Researcher: What surface does this nanobody cover on 1,4-dihydroxy-2-naphthoyl-CoA hydrolase from Oscillatoriales?

Target sequence: MTDLGYIYKRTIRFQDTDAAGVVYFANILAICHEAYEASLNQAGINLKSFFVNPDFAIPIVHASVDFRFPLFCGDQILIELNSEIINENSFKIQYEIGLDNSNQLIAEAITKHICINPKTRQRQPLPSAIIHWLEKA

Starting nanobody: EVQLVESGGGLVQPGGSLTLSCAASGFSVSRYTMAWYRQAPGKKRELVAGIYSNGSTLYMDSVKGRFTISRDNAKNSVYLQMNSLRAEDTAVYYCAASRMFYSDEKYWGQGTLVTVSS

Here is the predicted structure of the unmutated complex.
Amino acid sequence: MTDLGYIYKRTIRFQDTDAAGVVYFANILAICHEAYEASLNQAGINLKSFFVNPDFAIPIVHASVDFRFPLFCGDQILIELNSEIINENSFKIQYEIGLDNSNQLIAEAITKHICINPKTRQRQPLPSAIIHWLEKA
Amino acid sequence: EVQLVESGGGLVQPGGSLTLSCAASGFSVSRYTMAWYRQAPGKKRELVAGIYSNGSTLYMDSVKGRFTISRDNAKNSVYLQMNSLRAEDTAVYYCAASRMFYSDEKYWGQGTLVTVSS
């Protein structure tokens, strides 16, 4: 394993902004989820089979954002994510959102994820692919 | 025990070059975001350059094109190549390590002094 941690680069789009011309706060979580998806894909996880899987589901059960500065259409951002196992059934992701061209932290986010059986909705161990991804991220 | 040890500071003339080294122990530099900060007398400590765990780099505008951060995973070390030095680059330079770039939980070295003067 030689590529640990993940960085996601993205340009803020017009559709990310609200009537005031800044990124609507809820869209920060959606943008963070893009970084999560890209990190899974980079680790070789097939997103189609991951998000629609008969054997497991990994819903988000907690999300938070600390928003420090506004983002505008055209801003180039860099999202660093760090994933950490909580226990055999769950993990969390920490996100830092910064501007690509400056030393400015724009926002921080946290999501917590729990692996469940989709039929019974009972907690179950994380799949091996996710354990591997956690070791890389 | 986590330790960061800076070296390579010294006196240099304007326009000169200097290489700073940061040897890390107690963790792998490949798993951390590493950065160089500097603090001039009477000023706040400021970021100079950073290198993320995946190798992506970030530079402050004042040093872009003159300074290069790099990492050697085998030696568990981080370097700052400083070229075209100016008097305003005079500062104590600190190596820092964290899991994420903006984390308040950082490990710091004790610093190495760089003086740029005639």

Modeller: It covers several strands and the loops beside them. Nothing here is measured: the structures and all effects on binding are a model's predictions. Numbering is sequential along each chain and follows no antibody scheme.

The target's strands present hydrophobic Ile7 and Leu78 alongside acidic Glu80 and Glu96, with a loop from Asn101 to Leu105 nearby. Each variant is built on the current lead, initially the starting nanobody, and compared with it.

Researcher: What happens with glycine in place of Ser30 and methionine in place of Ser103?

Modeller: Predicted binding is much weaker. In the lead, Ser30 in CDR1 has no consistent partner, while Ser103 in CDR3 hydrogen-bonds through its backbone to target Glu96. Methionine might crowd that arrangement, but the variant has no reliable bound structure, and either replacement could be responsible.

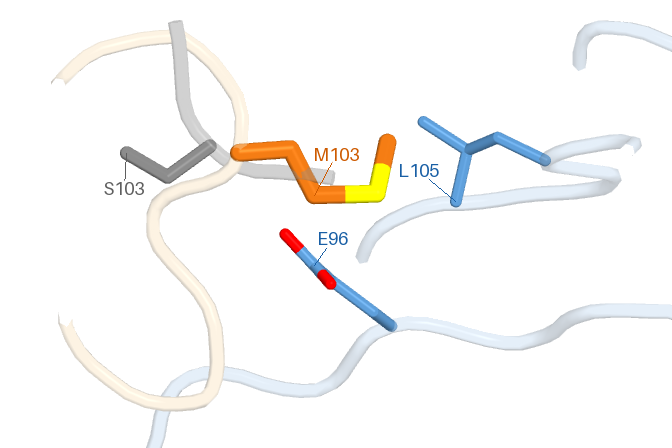
Methionine in place of Ser103, overlaid on the earlier pose near target Glu96 and Leu105, with the old side chain gray, the new orange and target residues blue. These views use one predicted model apiece and draw its polar contacts as dashes; the text goes by what most predictions agree on, which may be fewer bonds.

Researcher: And glycine in place of Met100?

Modeller: That makes predicted binding much weaker. This CDR3 methionine lies across target Glu80, Leu81, Asn82, Gln94, Tyr95 and Glu96. Glycine leaves the nanobody's placement uncertain, probably because it removes a side chain spanning two strands and loosens the loop.

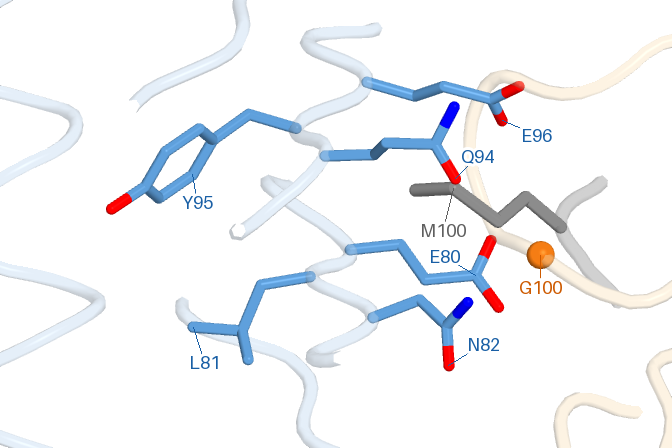
Glycine in place of Met100, overlaid on the earlier pose by target Glu80, Asn82, Gln94 and Glu96.

Researcher: What about histidine in place of Arg99, with leucine in place of Tyr102?

Modeller: The pair gives much weaker predicted binding, with no dependable pose. In the lead's CDR3, Arg99 only grazes target Glu80 and Asn82. Tyr102 rests against target Glu96, Asn103, Gln104 and Leu105, and hydrogen-bonds to Glu96 and the Gln104 backbone. Losing its ring and hydroxyl is a plausible cause, though the replacements are not separated.

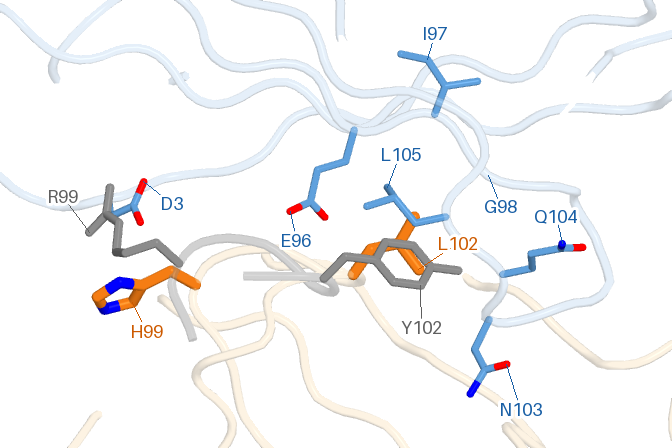
Leucine in place of Tyr102 and histidine in place of Arg99, with target Glu96, Asn103, Gln104 and Leu105.

Researcher: How does threonine in place of Arg31 fare?

Modeller: Predicted binding is weaker. This CDR1 arginine only brushes target Leu4, and the variant cannot be placed reliably, so the contacts do not explain the loss.

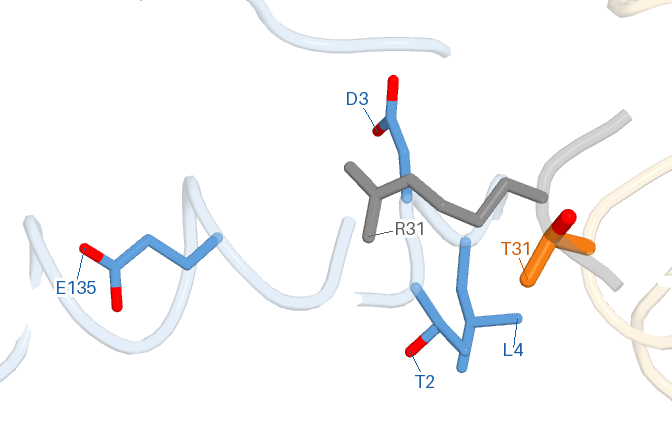
Threonine in place of Arg31, with target Thr2, Asp3 and Leu4.

Researcher: Suppose there is lysine in place of Arg99 and alanine in place of Tyr102?

Modeller: Binding is predicted to be weaker. Lysine preserves the positive charge, whereas alanine removes the ring lying against the target's loop. That suggests lost packing, although the pose is uncertain and both replacements may contribute.

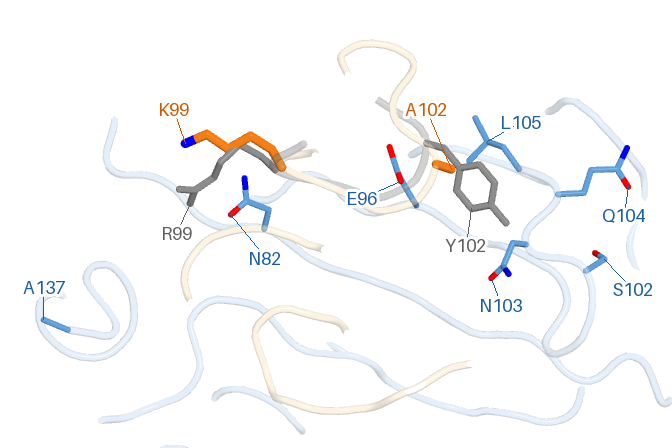
Alanine in place of Tyr102 and lysine in place of Arg99, with target Asn82, Glu96 and Leu105.

Researcher: What does lysine in place of Asn54 do?

Modeller: It gives weaker predicted binding. Asn54 in CDR2 sits against target Ile7. A long, positive side chain may fit that spot poorly, but there is no trustworthy pose to show how.

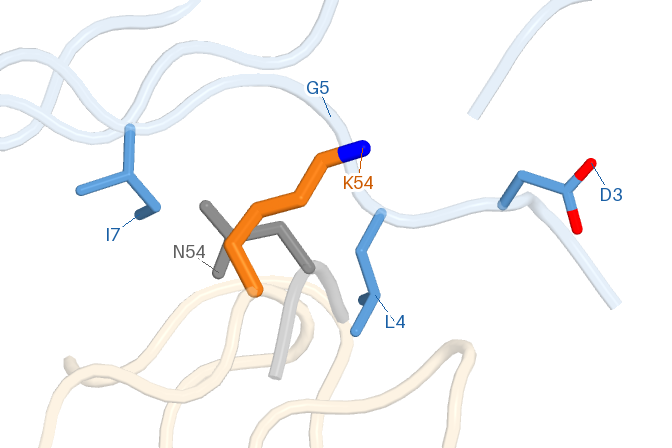
Lysine in place of Asn54, with target Asp3, Gly5 and Ile7.

Researcher: And arginine in place of Ser53?

Modeller: Predicted binding is stronger, and this becomes the current lead. The CDR2 serine hardly reaches target Gly5. Arginine lies against it, forms a salt bridge with target Glu80, and hydrogen-bonds to target Asn82 and the Leu81 backbone. Its length and positive, hydrogen-donating tip appear to suit this acidic strand.

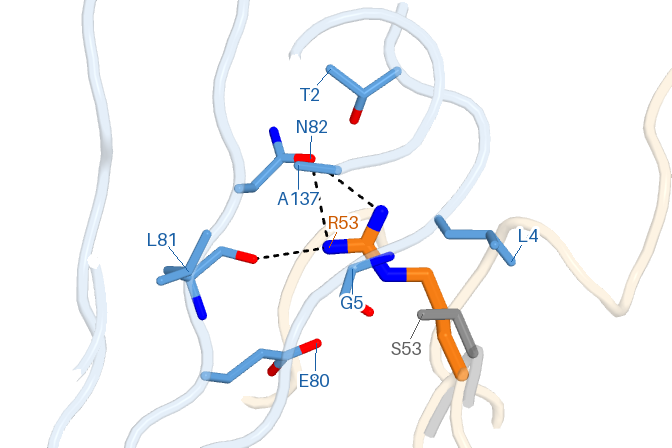
Arginine in place of Ser53, with target Gly5, Glu80, Leu81 and Asn82.

Researcher: What about aspartate in place of Asn54, with lysine in place of Arg99?

Modeller: Together they make predicted binding stronger, and both carry forward. Aspartate, similar in size to asparagine, stays against target Ile7. Lysine trades arginine's glancing contacts for a hydrogen bond to the backbone of target Ala137. Binder Tyr102 also gains a hydrogen bond to target Asn103 while losing its packing against Gln104. Neither replacement can take the credit alone.

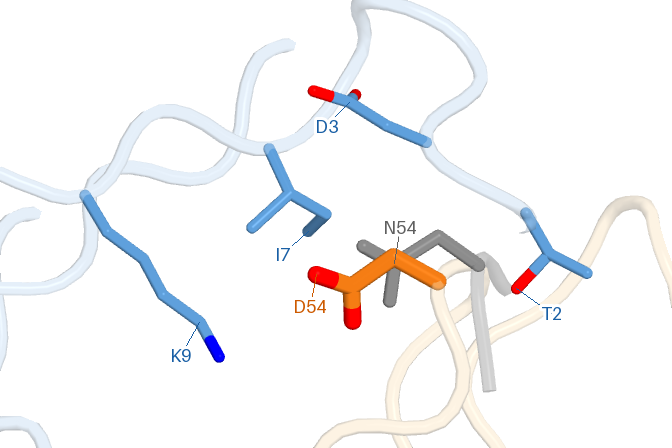
Aspartate in place of Asn54, with target Asp3, Ile7 and Lys9.

Researcher: How about proline in place of Thr33 and methionine in place of Phe101?

Modeller: Binding is predicted to be stronger, so both join the current lead. Proline in CDR1 gives up threonine's hydrogen bond to target Glu80. Methionine in CDR3 keeps the backbone bonds to target Glu80 and Glu96.

The gains lie elsewhere: the backbones of binder Leu47 and Tyr59 bond to target Asn103, and binder Lys99 forms a salt bridge with target Glu84. Meanwhile, binder Arg53 loses its bond to target Leu81, and binder Tyr102 its earlier bonds to target Asn103 and Gln104. The pair may seat the nanobody a little differently.

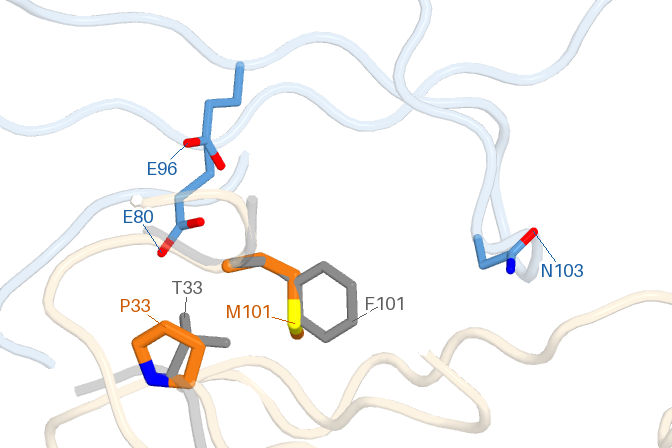
Methionine in place of Phe101 and proline in place of Thr33, with target Glu80, Glu96 and Asn103.

Researcher: What comes of asparagine in place of Tyr52 and tyrosine in place of Lys99?

Modeller: Much weaker predicted binding, with no settled pose. Tyr52 in CDR2 covers target Ile7, Leu78 and Glu80, while binder Lys99 meets target Asn82 and pairs with Glu84. Asparagine offers little hydrophobic surface and tyrosine has no positive charge, so either could account for it.

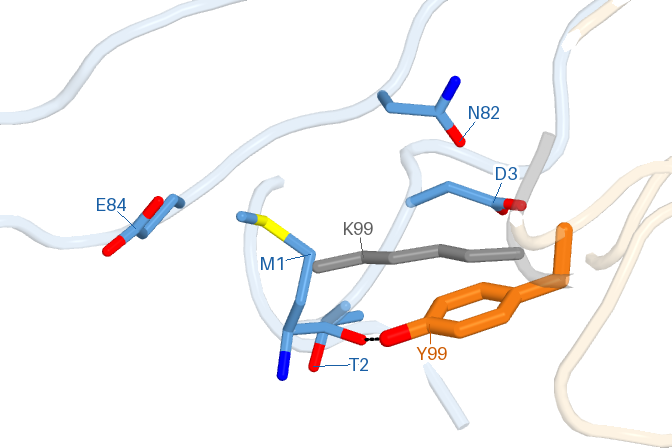
Tyrosine in place of Lys99, with target Asn82 and Glu84.

Researcher: And aspartate in place of Ser56, with valine in place of Tyr102?

Modeller: Predicted binding is much weaker here too. In the lead, Ser56 in CDR2 hydrogen-bonds to target Lys9, and binder Tyr102 lies against target Glu96 and Leu105 and bonds to the Asn103 backbone. Aspartate could in principle pair with that lysine, but valine cannot match tyrosine's reach. With the pose unresolved, the missing ring is only a suspect.

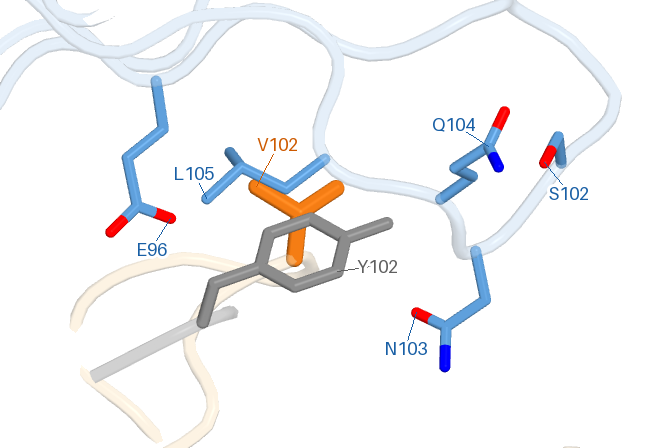
Valine in place of Tyr102, with target Glu96, Asn103 and Leu105.

Researcher: What does tyrosine in place of Asp54 give?

Modeller: Weaker predicted binding. Tyrosine rests on target Asp3 and hydrogen-bonds to it, but gives up aspartate's contact with target Ile7. The new contacts near the chain's end apparently do not compensate.

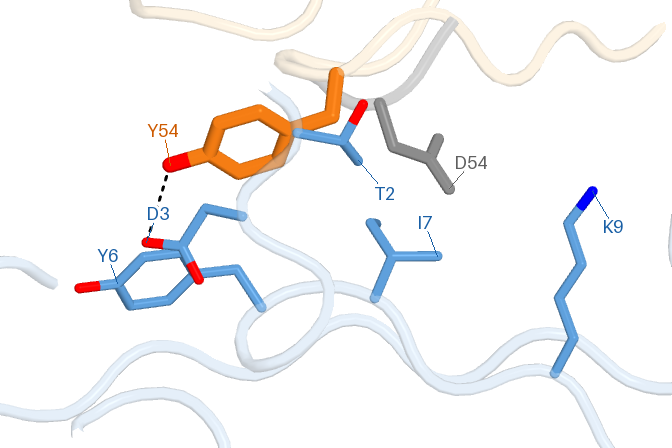
Tyrosine in place of Asp54, with target Asp3, Ile7 and Lys9.

Researcher: And asparagine in place of Tyr59?

Modeller: Predicted binding is about the same, and the lead keeps tyrosine. This CDR2 position's backbone-to-backbone hydrogen bond moves from target Asn103 to Asn101. A main-chain contact may explain why the side chain matters little.

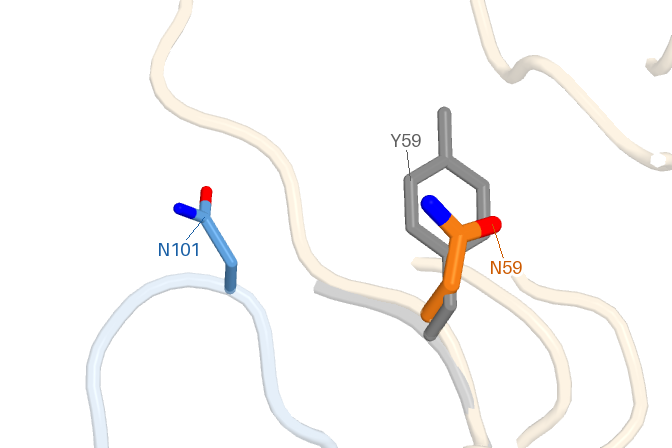
Asparagine in place of Tyr59, with target Asn101.

Researcher: What about threonine in place of Ser28 and alanine in place of Pro33?

Modeller: They leave predicted binding essentially unchanged, and neither is kept. In CDR1, position 28 has no lasting contact either way, and alanine, like proline, just skims target Glu80. Both side chains are compact, which may be enough there.

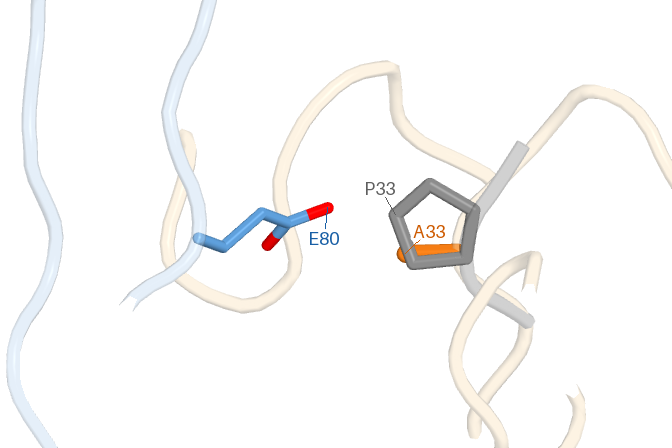
Alanine in place of Pro33, with target Glu80.

Researcher: How do lysine in place of Arg53 and aspartate in place of Leu58 fare?

Modeller: Predicted binding becomes much weaker, with no reliable placement. In the current lead, Arg53 retains only its packing against target Gly5, while Leu58 in CDR2 lies along target Asn101, Ser102 and Asn103. Lysine conserves the charge, whereas aspartate puts a charge where leucine provides packing. That could be costly, but its effect is not isolated.

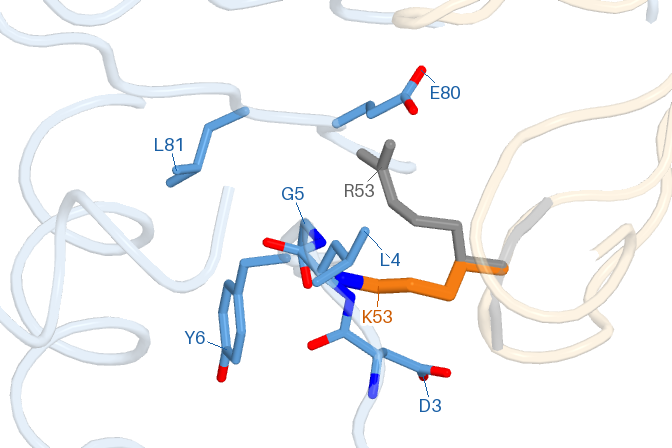
Lysine in place of Arg53, overlaid on the earlier pose by target Gly5, Glu80 and Leu81.

Researcher: Suppose there is asparagine in place of Arg53 and isoleucine in place of Asp54?

Modeller: The prediction is weaker binding. Asparagine exchanges the contact with target Gly5 for a bond to the Leu4 backbone, and isoleucine stays against target Ile7. Binder Tyr102 switches its bond from the backbone of target Asn103 to that of Gln104. Losing arginine's reach or aspartate's charge may matter.

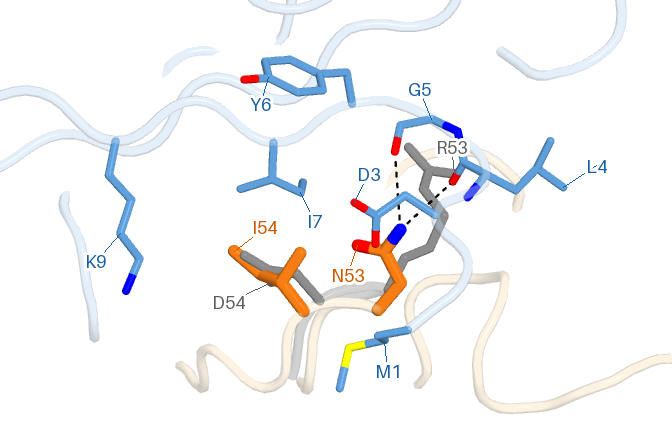
Asparagine in place of Arg53 and isoleucine in place of Asp54, with target Leu4, Gly5 and Ile7.

Researcher: What happens with threonine in place of Ser28 and glycine in place of Tyr52?

Modeller: Predicted binding is much weaker, and the pose is uncertain. Glycine removes the ring covering target Ile7, Leu78 and Glu80. That is the likelier cause, since binder Ser28 has no regular partner and the same threonine appears in an earlier, neutral variant.

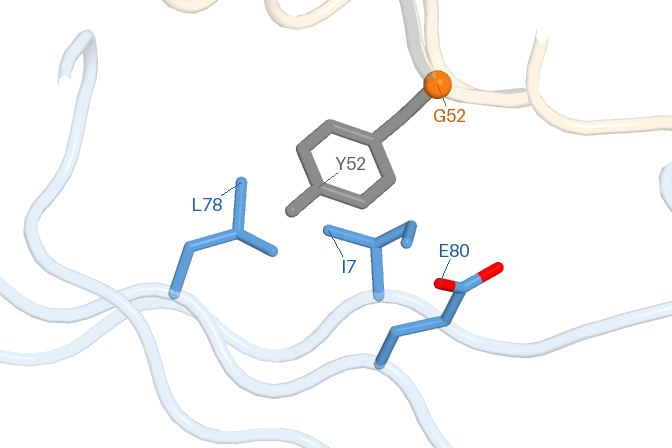
Glycine in place of Tyr52, overlaid on the earlier pose by target Ile7, Leu78 and Glu80.

Researcher: And tyrosine in place of Pro33, with leucine in place of Tyr52?

Modeller: This variant has much weaker predicted binding and no dependable pose. Leucine is hydrophobic but lacks tyrosine's flat face for target Ile7, Leu78 and Glu80. A bulky ring at binder position 33 might also crowd that glutamate, which proline only grazes. The two effects cannot be separated.

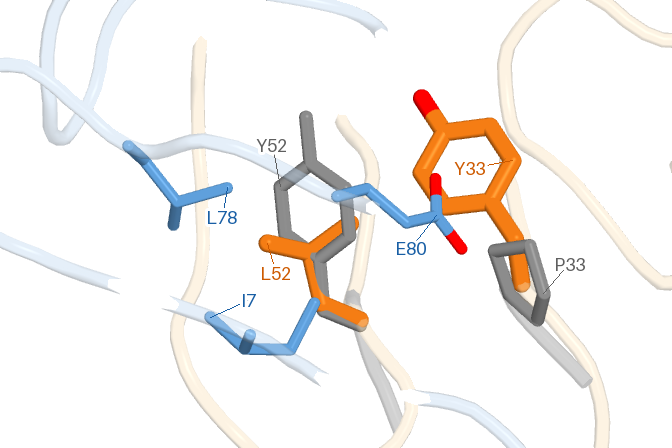
Leucine in place of Tyr52 and tyrosine in place of Pro33, overlaid on the earlier pose by target Ile7, Leu78 and Glu80.

Researcher: Which design ranks highest overall?

Modeller: The one with proline in place of Thr33, arginine in place of Ser53, aspartate in place of Asn54, lysine in place of Arg99 and methionine in place of Phe101. Its predicted binding is much stronger than the starting nanobody's, and its interface is modelled with confidence.

Its sequence is: EVQLVESGGGLVQPGGSLTLSCAASGFSVSRYPMAWYRQAPGKKRELVAGIYRDGSTLYMDSVKGRFTISRDNAKNSVYLQMNSLRAEDTAVYYCAASKMMYSDEKYWGQGTLVTVSS

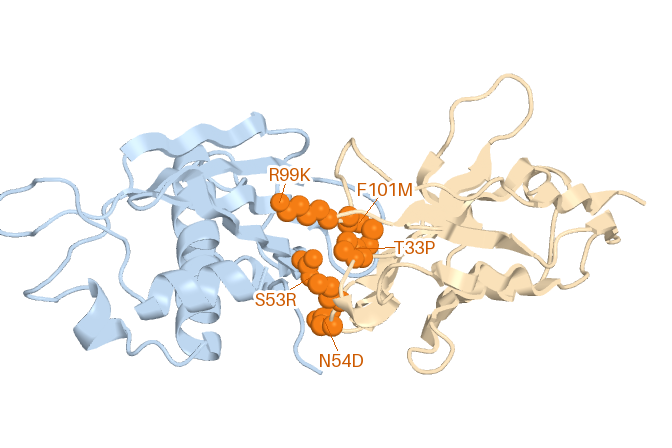
The whole final complex, with the target pale blue, the binder pale orange and side chains that differ from the start as orange spheres.

Researcher: So what does this target want from a binder?

Modeller: The predictions favor large side chains at three binder positions: Met100 across the target's strands, Tyr52 over target Ile7 and Leu78, and Tyr102 against target Glu96 and Leu105. Only the methionine is assessed alone, but every variant lacking either tyrosine ranks lower. Backbone hydrogen bonds join CDR3 to target Glu80 and Glu96, and binder Leu47 and Tyr59 to target Asn103.

Around that core, they favor arginine at binder position 53. On the evidence of paired replacements, they also favor aspartate at 54, lysine at 99 near target Glu84, a compact residue at 33 together with methionine at 101, and leucine at 58 along the target's loop. They argue against trimming the core side chains, putting lysine or tyrosine at 54, or placing threonine at 31, however slight that position's contact looks.